# Changing an antibody against a SnoaL-like domain protein

The target is a SnoaL-like domain-containing protein from Erythrobacteraceae, possibly one domain of it. The site combines helical surfaces, neighbouring loops and the end of the chain.

Target sequence: MFRSHRGSPVSEALAFVAACNSRDAHALERLLAPQFTFTDSRGGVIEGVPAMLEALRAVRAVAPDLRVEIERHSSRGDTALLSGRSLTENADLACDTQWRAVVRDGKLVEWQAYGAPSEGSLVGLLSALVDAR

Starting antibody Fv: VH: DVQLQESGPSLVKPSQTLSLTCSVTGDSITNDGWSWIRKFPGNRLEYMGFVNRRGKTKYNPSLKSRISITRDTSKNQYYLDLNSVTTEDTATYYCANTEGAYWGQGTLVTVSA VL: DIVLTQSPATLSVTPGNSVSLSCRASQSVIFLFHWYQQKSHESPRLLIKYSYRRASGIPSRFSGSGSGTDFTLSINSVETEDFGMYFCQQFRSQPYTFGGGTKLEIK

Backbone model:
């Protein structure tokens, strides 16, 4: 009996959520492909690992309590689909409820958020904070 | 325990350049963004601009032809130069980090003939 | 430019009573918005960041709320050291702007 493969898209997507929730930059460096993209629900895009780590740092300043709880997940091919909740005291940041992750060669290459509208792109807001710092 | 202190002239003549220094202690200026803000007589505050960790600047458009914010990481200082001043530039000038958590004590600069 | 309008301009209060200060933006600033206190002869002091987060060392009697265009700073049970000026600031778009201030004074 051979061991089940644990590099499924869901497994990698859940590891990404855990790394983001814990603000673990080292885990993100191991999980993310060099050309990784994070796309928010308004179409704002973070490209690459360095930019993602800066965005993570901005989240620590703005909403240190922000975390995602995954309630359901499924996969097809190299894609994981996830649903759940975003939690924080700042309700304007807690709008996303669904996500799509693409995993290739054991690395996360895409993360797309979906959810109720907020006033602006989360990526745009975090980028402005990073740029001012 | 980060501390900021403004220094420079308290009196500048019209048409000259106002030059101020902010000295930062307790942290490296490469770890944050740094701004200049001024308070006019009558309690009106104006954000003048900042320089970020990468050395990039953003300026208030009303000042962009006259303002320069620079830094010297070896001295842990950053600077304001405001060209071609008029009496309307009379204000208390503050340095601060961009979040606004740390402020200098302010220095009054009077522009007068 | 995003104009921040603070009201009232002056607020007189007896210590021990609670007050609310208003700041209204001419266009949405989402939550990219701070409150500052400035007492006579002092530098501004960051009170509330990102609309609702108390800055380090700020007593729990201060709280902030709002998003978009309407923001409120609340002070429960005003203490004598709270008198002074209060300013709001937006940092969604350049130029960053401040409100005109509310003077909190003893009744």
């Amino acid at each position: 009996m051979f061991r089940s493969h644990r590099g499924s898209p869901v497994s990698e997507a859940l590891a990404f959520v855990a790394a983001c929730n814990s603000r673990d930059a080292h885990a993100l460096e191991r999980l993310l492909a060099p050309q990784f993209t994070f796309t928010d629900s308004r179409g704002g895009v973070i490209e690459g690992v360095p930019a993602m780590l800066e965005a993570l740092r901005a989240v620590r300043a703005v909403a240190p309590d922000l975390r995602v709880e995954i309630e359901r997940h499924s996969s097809r091919g190299d894609t994981a689909l996830l649903s759940g909740r975003s939690l924080t005291e700042n309700a304007d940041l807690a709008c996303d409820t669904q996500w799509r992750a693409v995993v290739r060669d054991g690395k996360l290459v895409e993360w797309q958020a979906y959810g109720a509208p907020s006033e602006g792109s989360l990526v745009g807001l975090l980028s402005a904070l990073v740029d001012a710092r | 325990d980060v501390q900021l202190q403004e220094s420079g002239p308290s009196l500048v003549k019209p048409s000259q350049t106002l030059s101020l220094t902010c000295s930062v202690t307790g942290d490296s200026i490469t770890n944050d963004g740094w701004s200049w803000i001024r308070k006019f007589p009558g309690n009106r505050l104006e954000y003048m601009g900042f320089v970020n960790r990468r050395g990039k600047t953003k300026y208030n458009p009303s000042l962009k032809s006259r303002i320069s914010i620079t830094r010297d990481t070896s001295k842990n200082q950053y600077y304001l130069d405001l060209n071609s001043v008029t009496t309307e530039d009379t204000a208390t000038y503050y340095c601060a980090n961009t979040e606004g958590a740390y402020w200098g004590q302010g220095t009054l600069v009077t522009v007068s003939a | 430019d995003i104009v921040l309008t603070q009201s009232p301009a002056t607020l007189s209060v007896t210590p021990g009573n609670s007050v609310s200060l208003s700041c209204r933006a001419s266009q949405s600033v989402i939550f990219l918005f701070h409150w500052y206190q400035q007492k006579s002869h002092e530098s501004p002091r960051l009170l509330i960041k990102y609309s609702y987060r108390r800055a380090s060392g700020i007593p729990s009697r201060f709280s902030g709320s709002g998003s978009g265009t309407d923001f409120t700073l609340s002070i429960n049970s005003v203490e004598t050291e709270d008198f002074g000026m209060y300013f709001c600031q937006q940092f969604r778009s350049q130029p960053y702007t401040f409100g005109g201030g509310t003077k909190l004074e003893i009744k």

Binder residues are tagged HC (heavy chain) or LC (light chain) and numbered sequentially along each chain; untagged residues are the target's. Every structure and outcome here is predicted by computer, and none is measured. Each mutant is compared with the parent sequence, the best design so far.

## HC R53T and HC K58Y

In CDR-H2, HC Arg53 salt-bridges Glu54 and touches Arg133, but lies near positively charged Arg57. HC Lys58 has no steady contact. What follows from removing both charges?

Result: A large predicted gain, and both changes are kept. HC Thr53 adds a hydrogen bond to the Arg133 backbone, while HC Tyr58 lies against Asp131 and hydrogen-bonds to it. Either these contacts or reduced repulsion could be responsible.

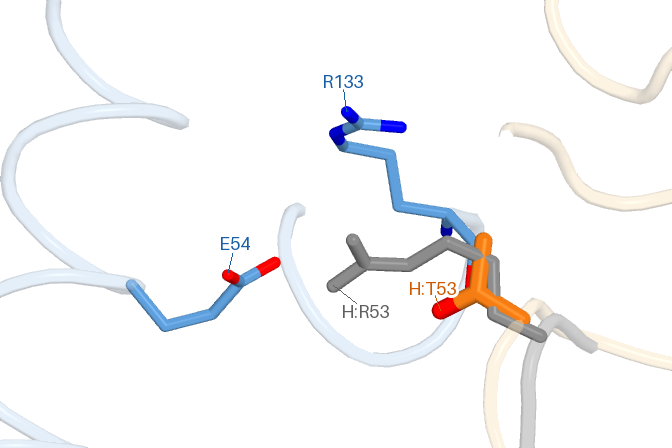
HC R53T with Glu54 and Arg133; close-ups show old side chains gray, new ones orange and target residues blue. The close-ups each come from a single predicted structure, whose polar contacts are dashed; the text counts only contacts that most of the models share.

## HC N52G and LC F31L

HC Asn52 hydrogen-bonds to the Asp131 backbone. LC Phe31, in CDR-L1, touches Val62, Asn90, Asp92, Leu93 and Leu125. How do smaller residues fare?

Result: Predicted affinity falls sharply, and no reliable pose emerges. Glycine has no side chain to bond with, and leucine may cover the partly hydrophobic patch less fully.

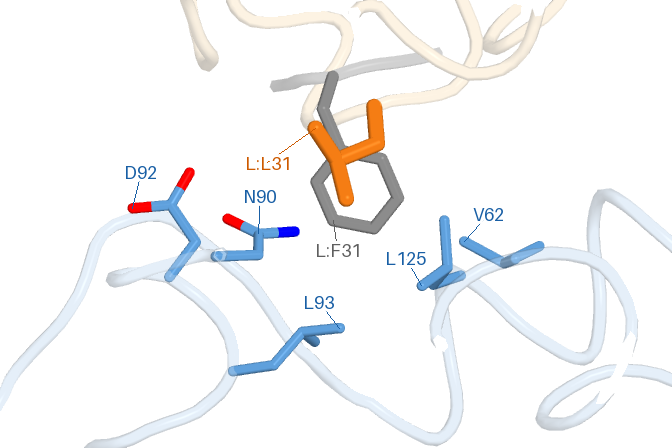
LC F31L with Val62, Asn90, Asp92, Leu93 and Leu125.

## HC R54Y and LC R53K

HC Arg54 salt-bridges Asp131. LC Arg53, in CDR-L2, hydrogen-bonds to the backbone of Ala61 and Val62 and rests against Pro64. What happens when both arginines are replaced?

Result: The mutant scores far below the parent sequence, with its placement uncertain. Tyrosine cannot form a salt bridge, and lysine may not span the backbone oxygens as arginine does.

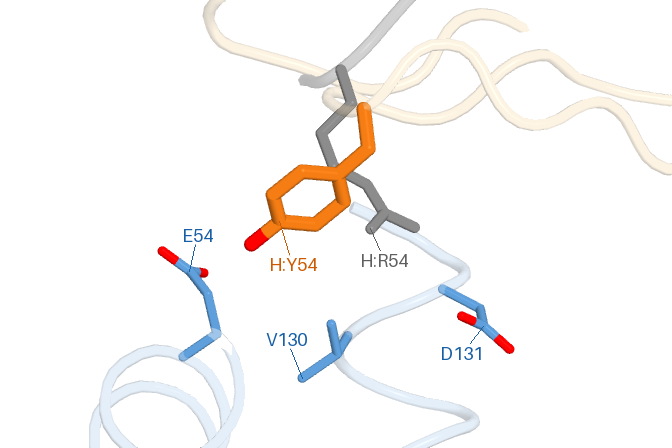
HC R54Y with Glu54, Val130 and Asp131.

## HC G33S, HC N52S and LC R92F

HC Gly33 grazes Ala132 and Arg133, HC Asn52 bonds to Asp131, and LC Arg92 brushes Ala128. What do two serines and a ring do?

Result: A large predicted loss, without a dependable pose. Serine may be too short to replace HC Asn52, though any of the three could be responsible.

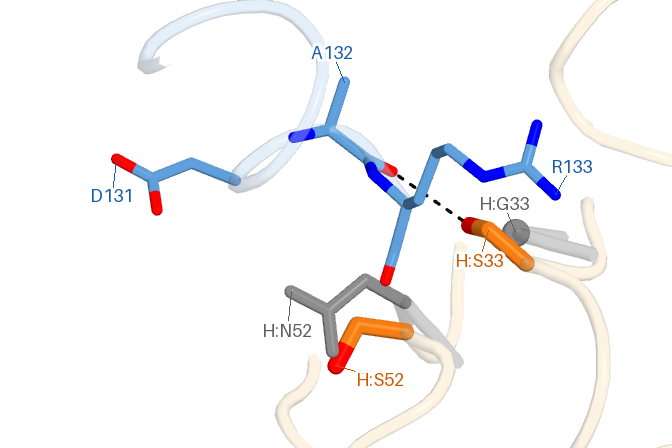
HC N52S and HC G33S with Asp131, Ala132 and Arg133.

## HC F50M and LC Y96S

HC Phe50 sits against Ala132, which LC Tyr96 in CDR-L3 only skims. What is the effect of removing both rings?

Result: Predicted affinity falls steeply. HC Met50 still meets Ala132, but LC Ser96 has no steady contact and LC Phe91 loses its packing against Leu129. The rings may shape a hydrophobic pocket for the alanine.

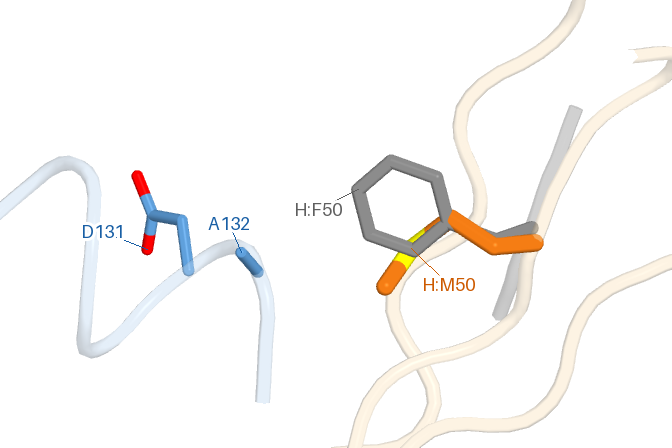
HC F50M with Asp131 and Ala132.

## HC G33P and HC F50Y

HC Gly33 and HC Phe50 both border Ala132. How do a proline and an added hydroxyl fare there?

Result: The mutant scores well below the parent sequence and cannot be placed reliably. Proline may distort CDR-H1, or the hydroxyl may crowd the pocket.

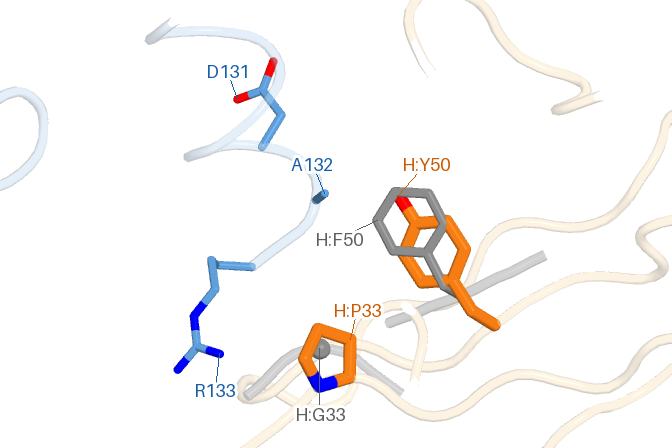
HC F50Y and HC G33P with Asp131, Ala132 and Arg133.

## HC D32L, HC Y58F and LC R53E

HC Asp32 now only brushes Arg133, HC Tyr58 hydrogen-bonds to Asp131, and LC Arg53 holds the backbone of Ala61 and Val62. What follows from replacing these polar groups?

Result: A large predicted loss. HC Leu32 and LC Glu53 make no steady contact, and HC Phe58 touches Asp131 without hydrogen bonding. Links from HC Asn31 to Arg133, HC Arg54 to Asp131 and LC Ile30 to Glu119 also go. Glutamate cannot donate to backbone oxygens, which probably contributes.

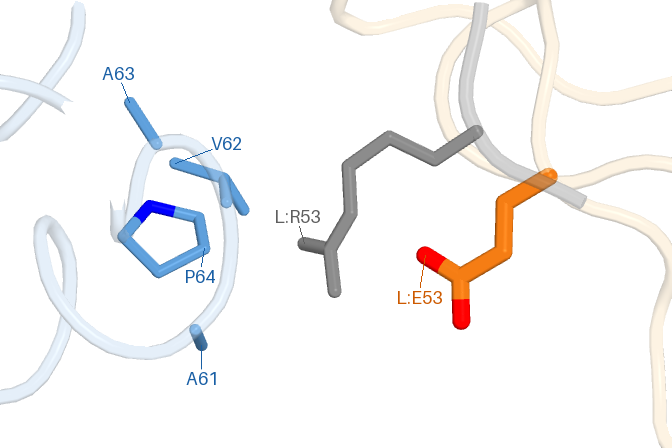
LC R53E with Ala61, Val62, Ala63 and Pro64.

## LC F91I

LC Phe91, in CDR-L3, lies against Leu129. How does a smaller, branched side chain compare?

Result: Predicted affinity rises, and the change is kept. LC Ile91 makes only glancing contact with Leu129, but LC Arg92 gains a salt bridge to Glu119 and LC Tyr52 meets Glu89. Less bulk may let neighbouring residues settle closer.

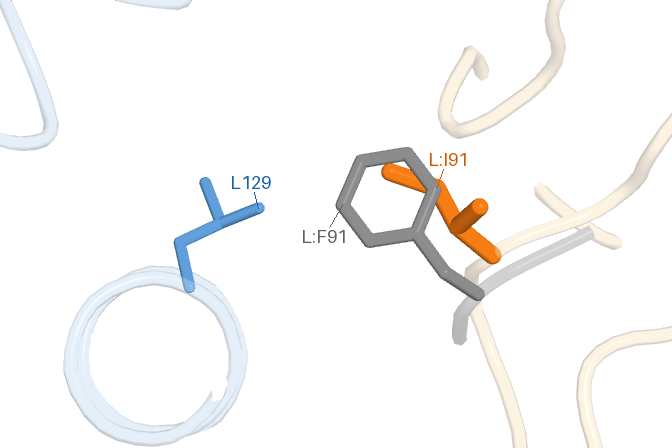
LC F91I with Leu129.

## LC Y96I

LC Tyr96 only skims Ala132. What does isoleucine do here?

Result: A large predicted loss, with no trustworthy pose. The light contact does not explain it; the ring may support the pocket or the junction between the antibody's chains.

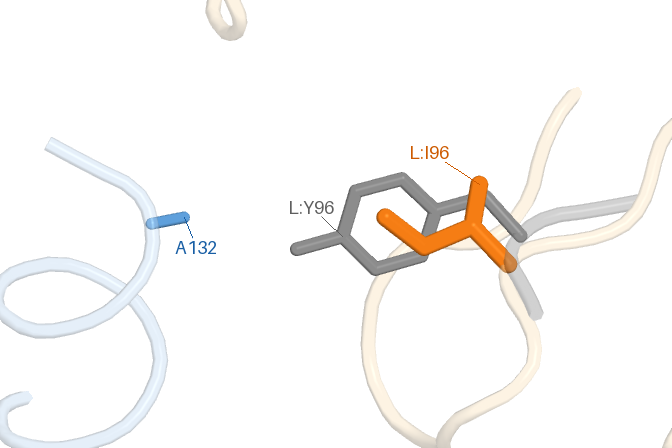
LC Y96I with Ala132.

## HC T98S and LC F31M

HC Thr98, in CDR-H3, touches Ala132 and hydrogen-bonds to its backbone. LC Phe31 covers the patch around Val62 and Leu93. How do slimmer substitutes compare?

Result: The mutant scores far below the parent sequence. HC Ser98 keeps the bond but loses the packing, LC Met31 loses Asp92, and LC Arg92's salt bridge disappears. A looser fit at either position could explain this.

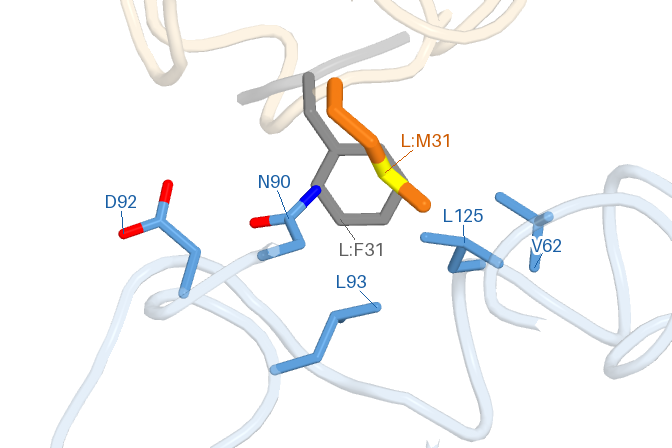
LC F31M with Val62, Asn90, Asp92, Leu93 and Leu125.

## HC D32N, HC N52I and LC Y50L

HC Asp32 grazes Arg133, HC Asn52 bonds to Asp131, and LC Tyr50 lies against Ala61 and Val62. What does a less polar trio do?

Result: Predicted affinity falls heavily, and the pose is uncertain. Isoleucine cannot supply the side-chain hydrogen bond, one plausible cause among three changes.

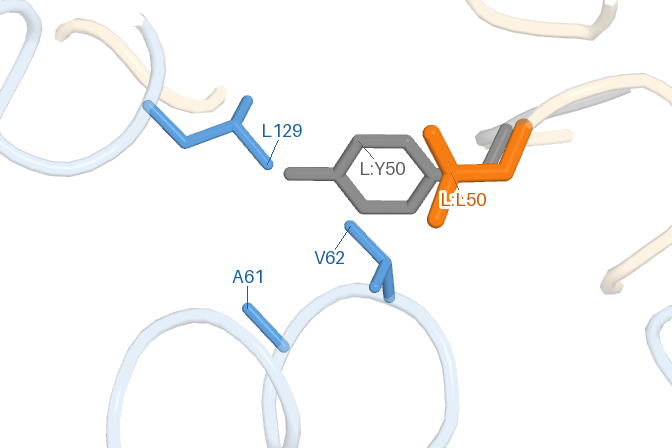
LC Y50L, laid onto the parent sequence's pose, with Ala61, Val62 and Leu129.

## HC N52D and LC I30Y

HC Asn52 bonds to the Asp131 backbone, while LC Ile30 touches Asp92 and Glu119. What do an acid and a ring bring?

Result: A large predicted loss, with no convincing placement. Aspartate lacks asparagine's hydrogen-bond donor and may repel Asp131; tyrosine may be too bulky.

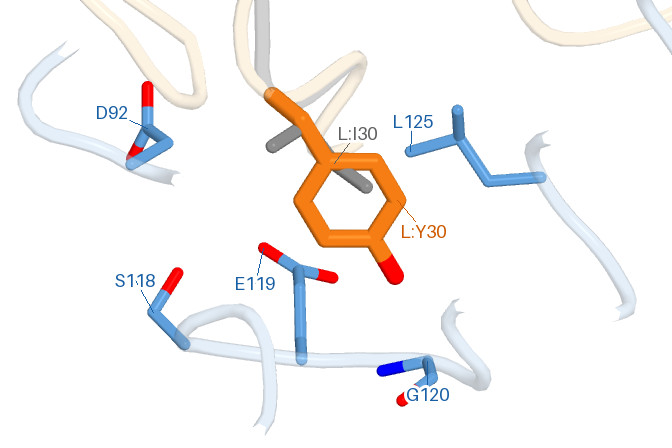
LC I30Y, laid onto the parent sequence's pose, with Asp92, Glu119 and Leu125.

## HC T53Y, LC L32M and LC Y96W

HC Thr53 holds Arg133, LC Leu32 touches Leu125, and LC Tyr96 skims Ala132. How do longer side chains fare?

Result: The mutant scores above the parent sequence, and all three changes are kept. HC Tyr53 hydrogen-bonds to Glu54 while retaining Arg133, LC Met32 adds Leu129, and LC Trp96 sits against Ala132. LC Tyr50 also reaches Leu129. Fuller packing may outweigh the lost salt bridges to Asp131 and Glu119, though no change can be credited alone.

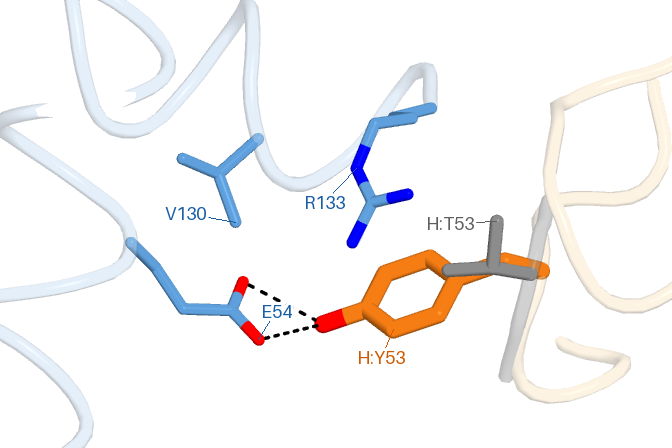
HC T53Y with Glu54, Val130 and Arg133.

## LC S28H and LC F31N

LC Ser28 hydrogen-bonds to Glu119, and LC Phe31 touches Val62, Asp92, Leu93 and Leu125. What do histidine and asparagine offer?

Result: Predicted affinity falls sharply. LC His28 touches Glu119 without the bond, and LC Asn31 keeps only a hydrogen bond to the Val62 backbone. HC Arg54 loses a salt bridge to Glu54, and LC Tyr52 loses Val62 and Asn90. Uncovering the hydrophobic patch is probably costly.

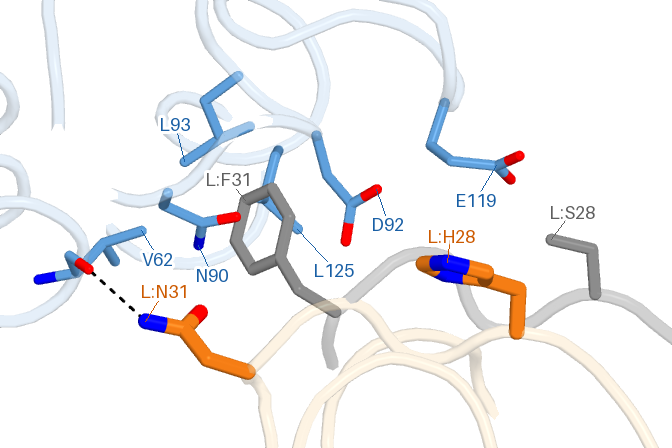
LC F31N and LC S28H with Val62, Asn90, Asp92, Leu93, Glu119 and Leu125.

## What this target wants

The best design carries HC R53Y, HC K58Y, LC L32M, LC F91I and LC Y96W. It scores far above the start, with a confidently predicted interface.

Final sequence: VH: DVQLQESGPSLVKPSQTLSLTCSVTGDSITNDGWSWIRKFPGNRLEYMGFVNYRGKTYYNPSLKSRISITRDTSKNQYYLDLNSVTTEDTATYYCANTEGAYWGQGTLVTVSA VL: DIVLTQSPATLSVTPGNSVSLSCRASQSVIFMFHWYQQKSHESPRLLIKYSYRRASGIPSRFSGSGSGTDFTLSINSVETEDFGMYFCQQIRSQPWTFGGGTKLEIK

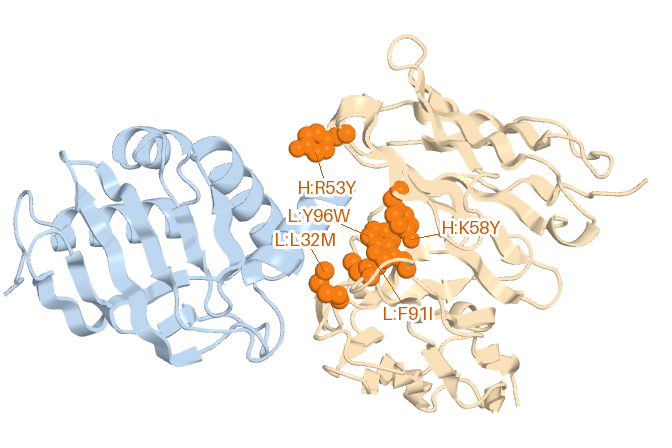
The final complex, target pale blue and binder pale orange, with side chains that differ from the start as orange spheres.

The predictions favor enclosing Ala132 with HC Phe50, HC Thr98 and a large aromatic such as LC Trp96, while HC Asn52 and HC Tyr53 hydrogen-bond to the backbone on either side. HC Tyr53 and HC Arg54 engage Glu54. HC Tyr58 remains, although its Asp131 contact does not persist.

They also favor hydrophobic cover over Val62, Leu93, Leu125 and Leu129 from LC Phe31, LC Met32 and LC Tyr50, with the smaller LC Ile91 alongside. Hydrogen-bond donors suit the edges: LC Arg53 for the backbone near Ala61, and LC Ser28 for Glu119.

The predictions argue against losing the ring at LC position 96. Every mutant replacing HC Asn52, LC Phe31 or LC Arg53 also scores far lower, but each carries other changes, so the individual costs remain uncertain.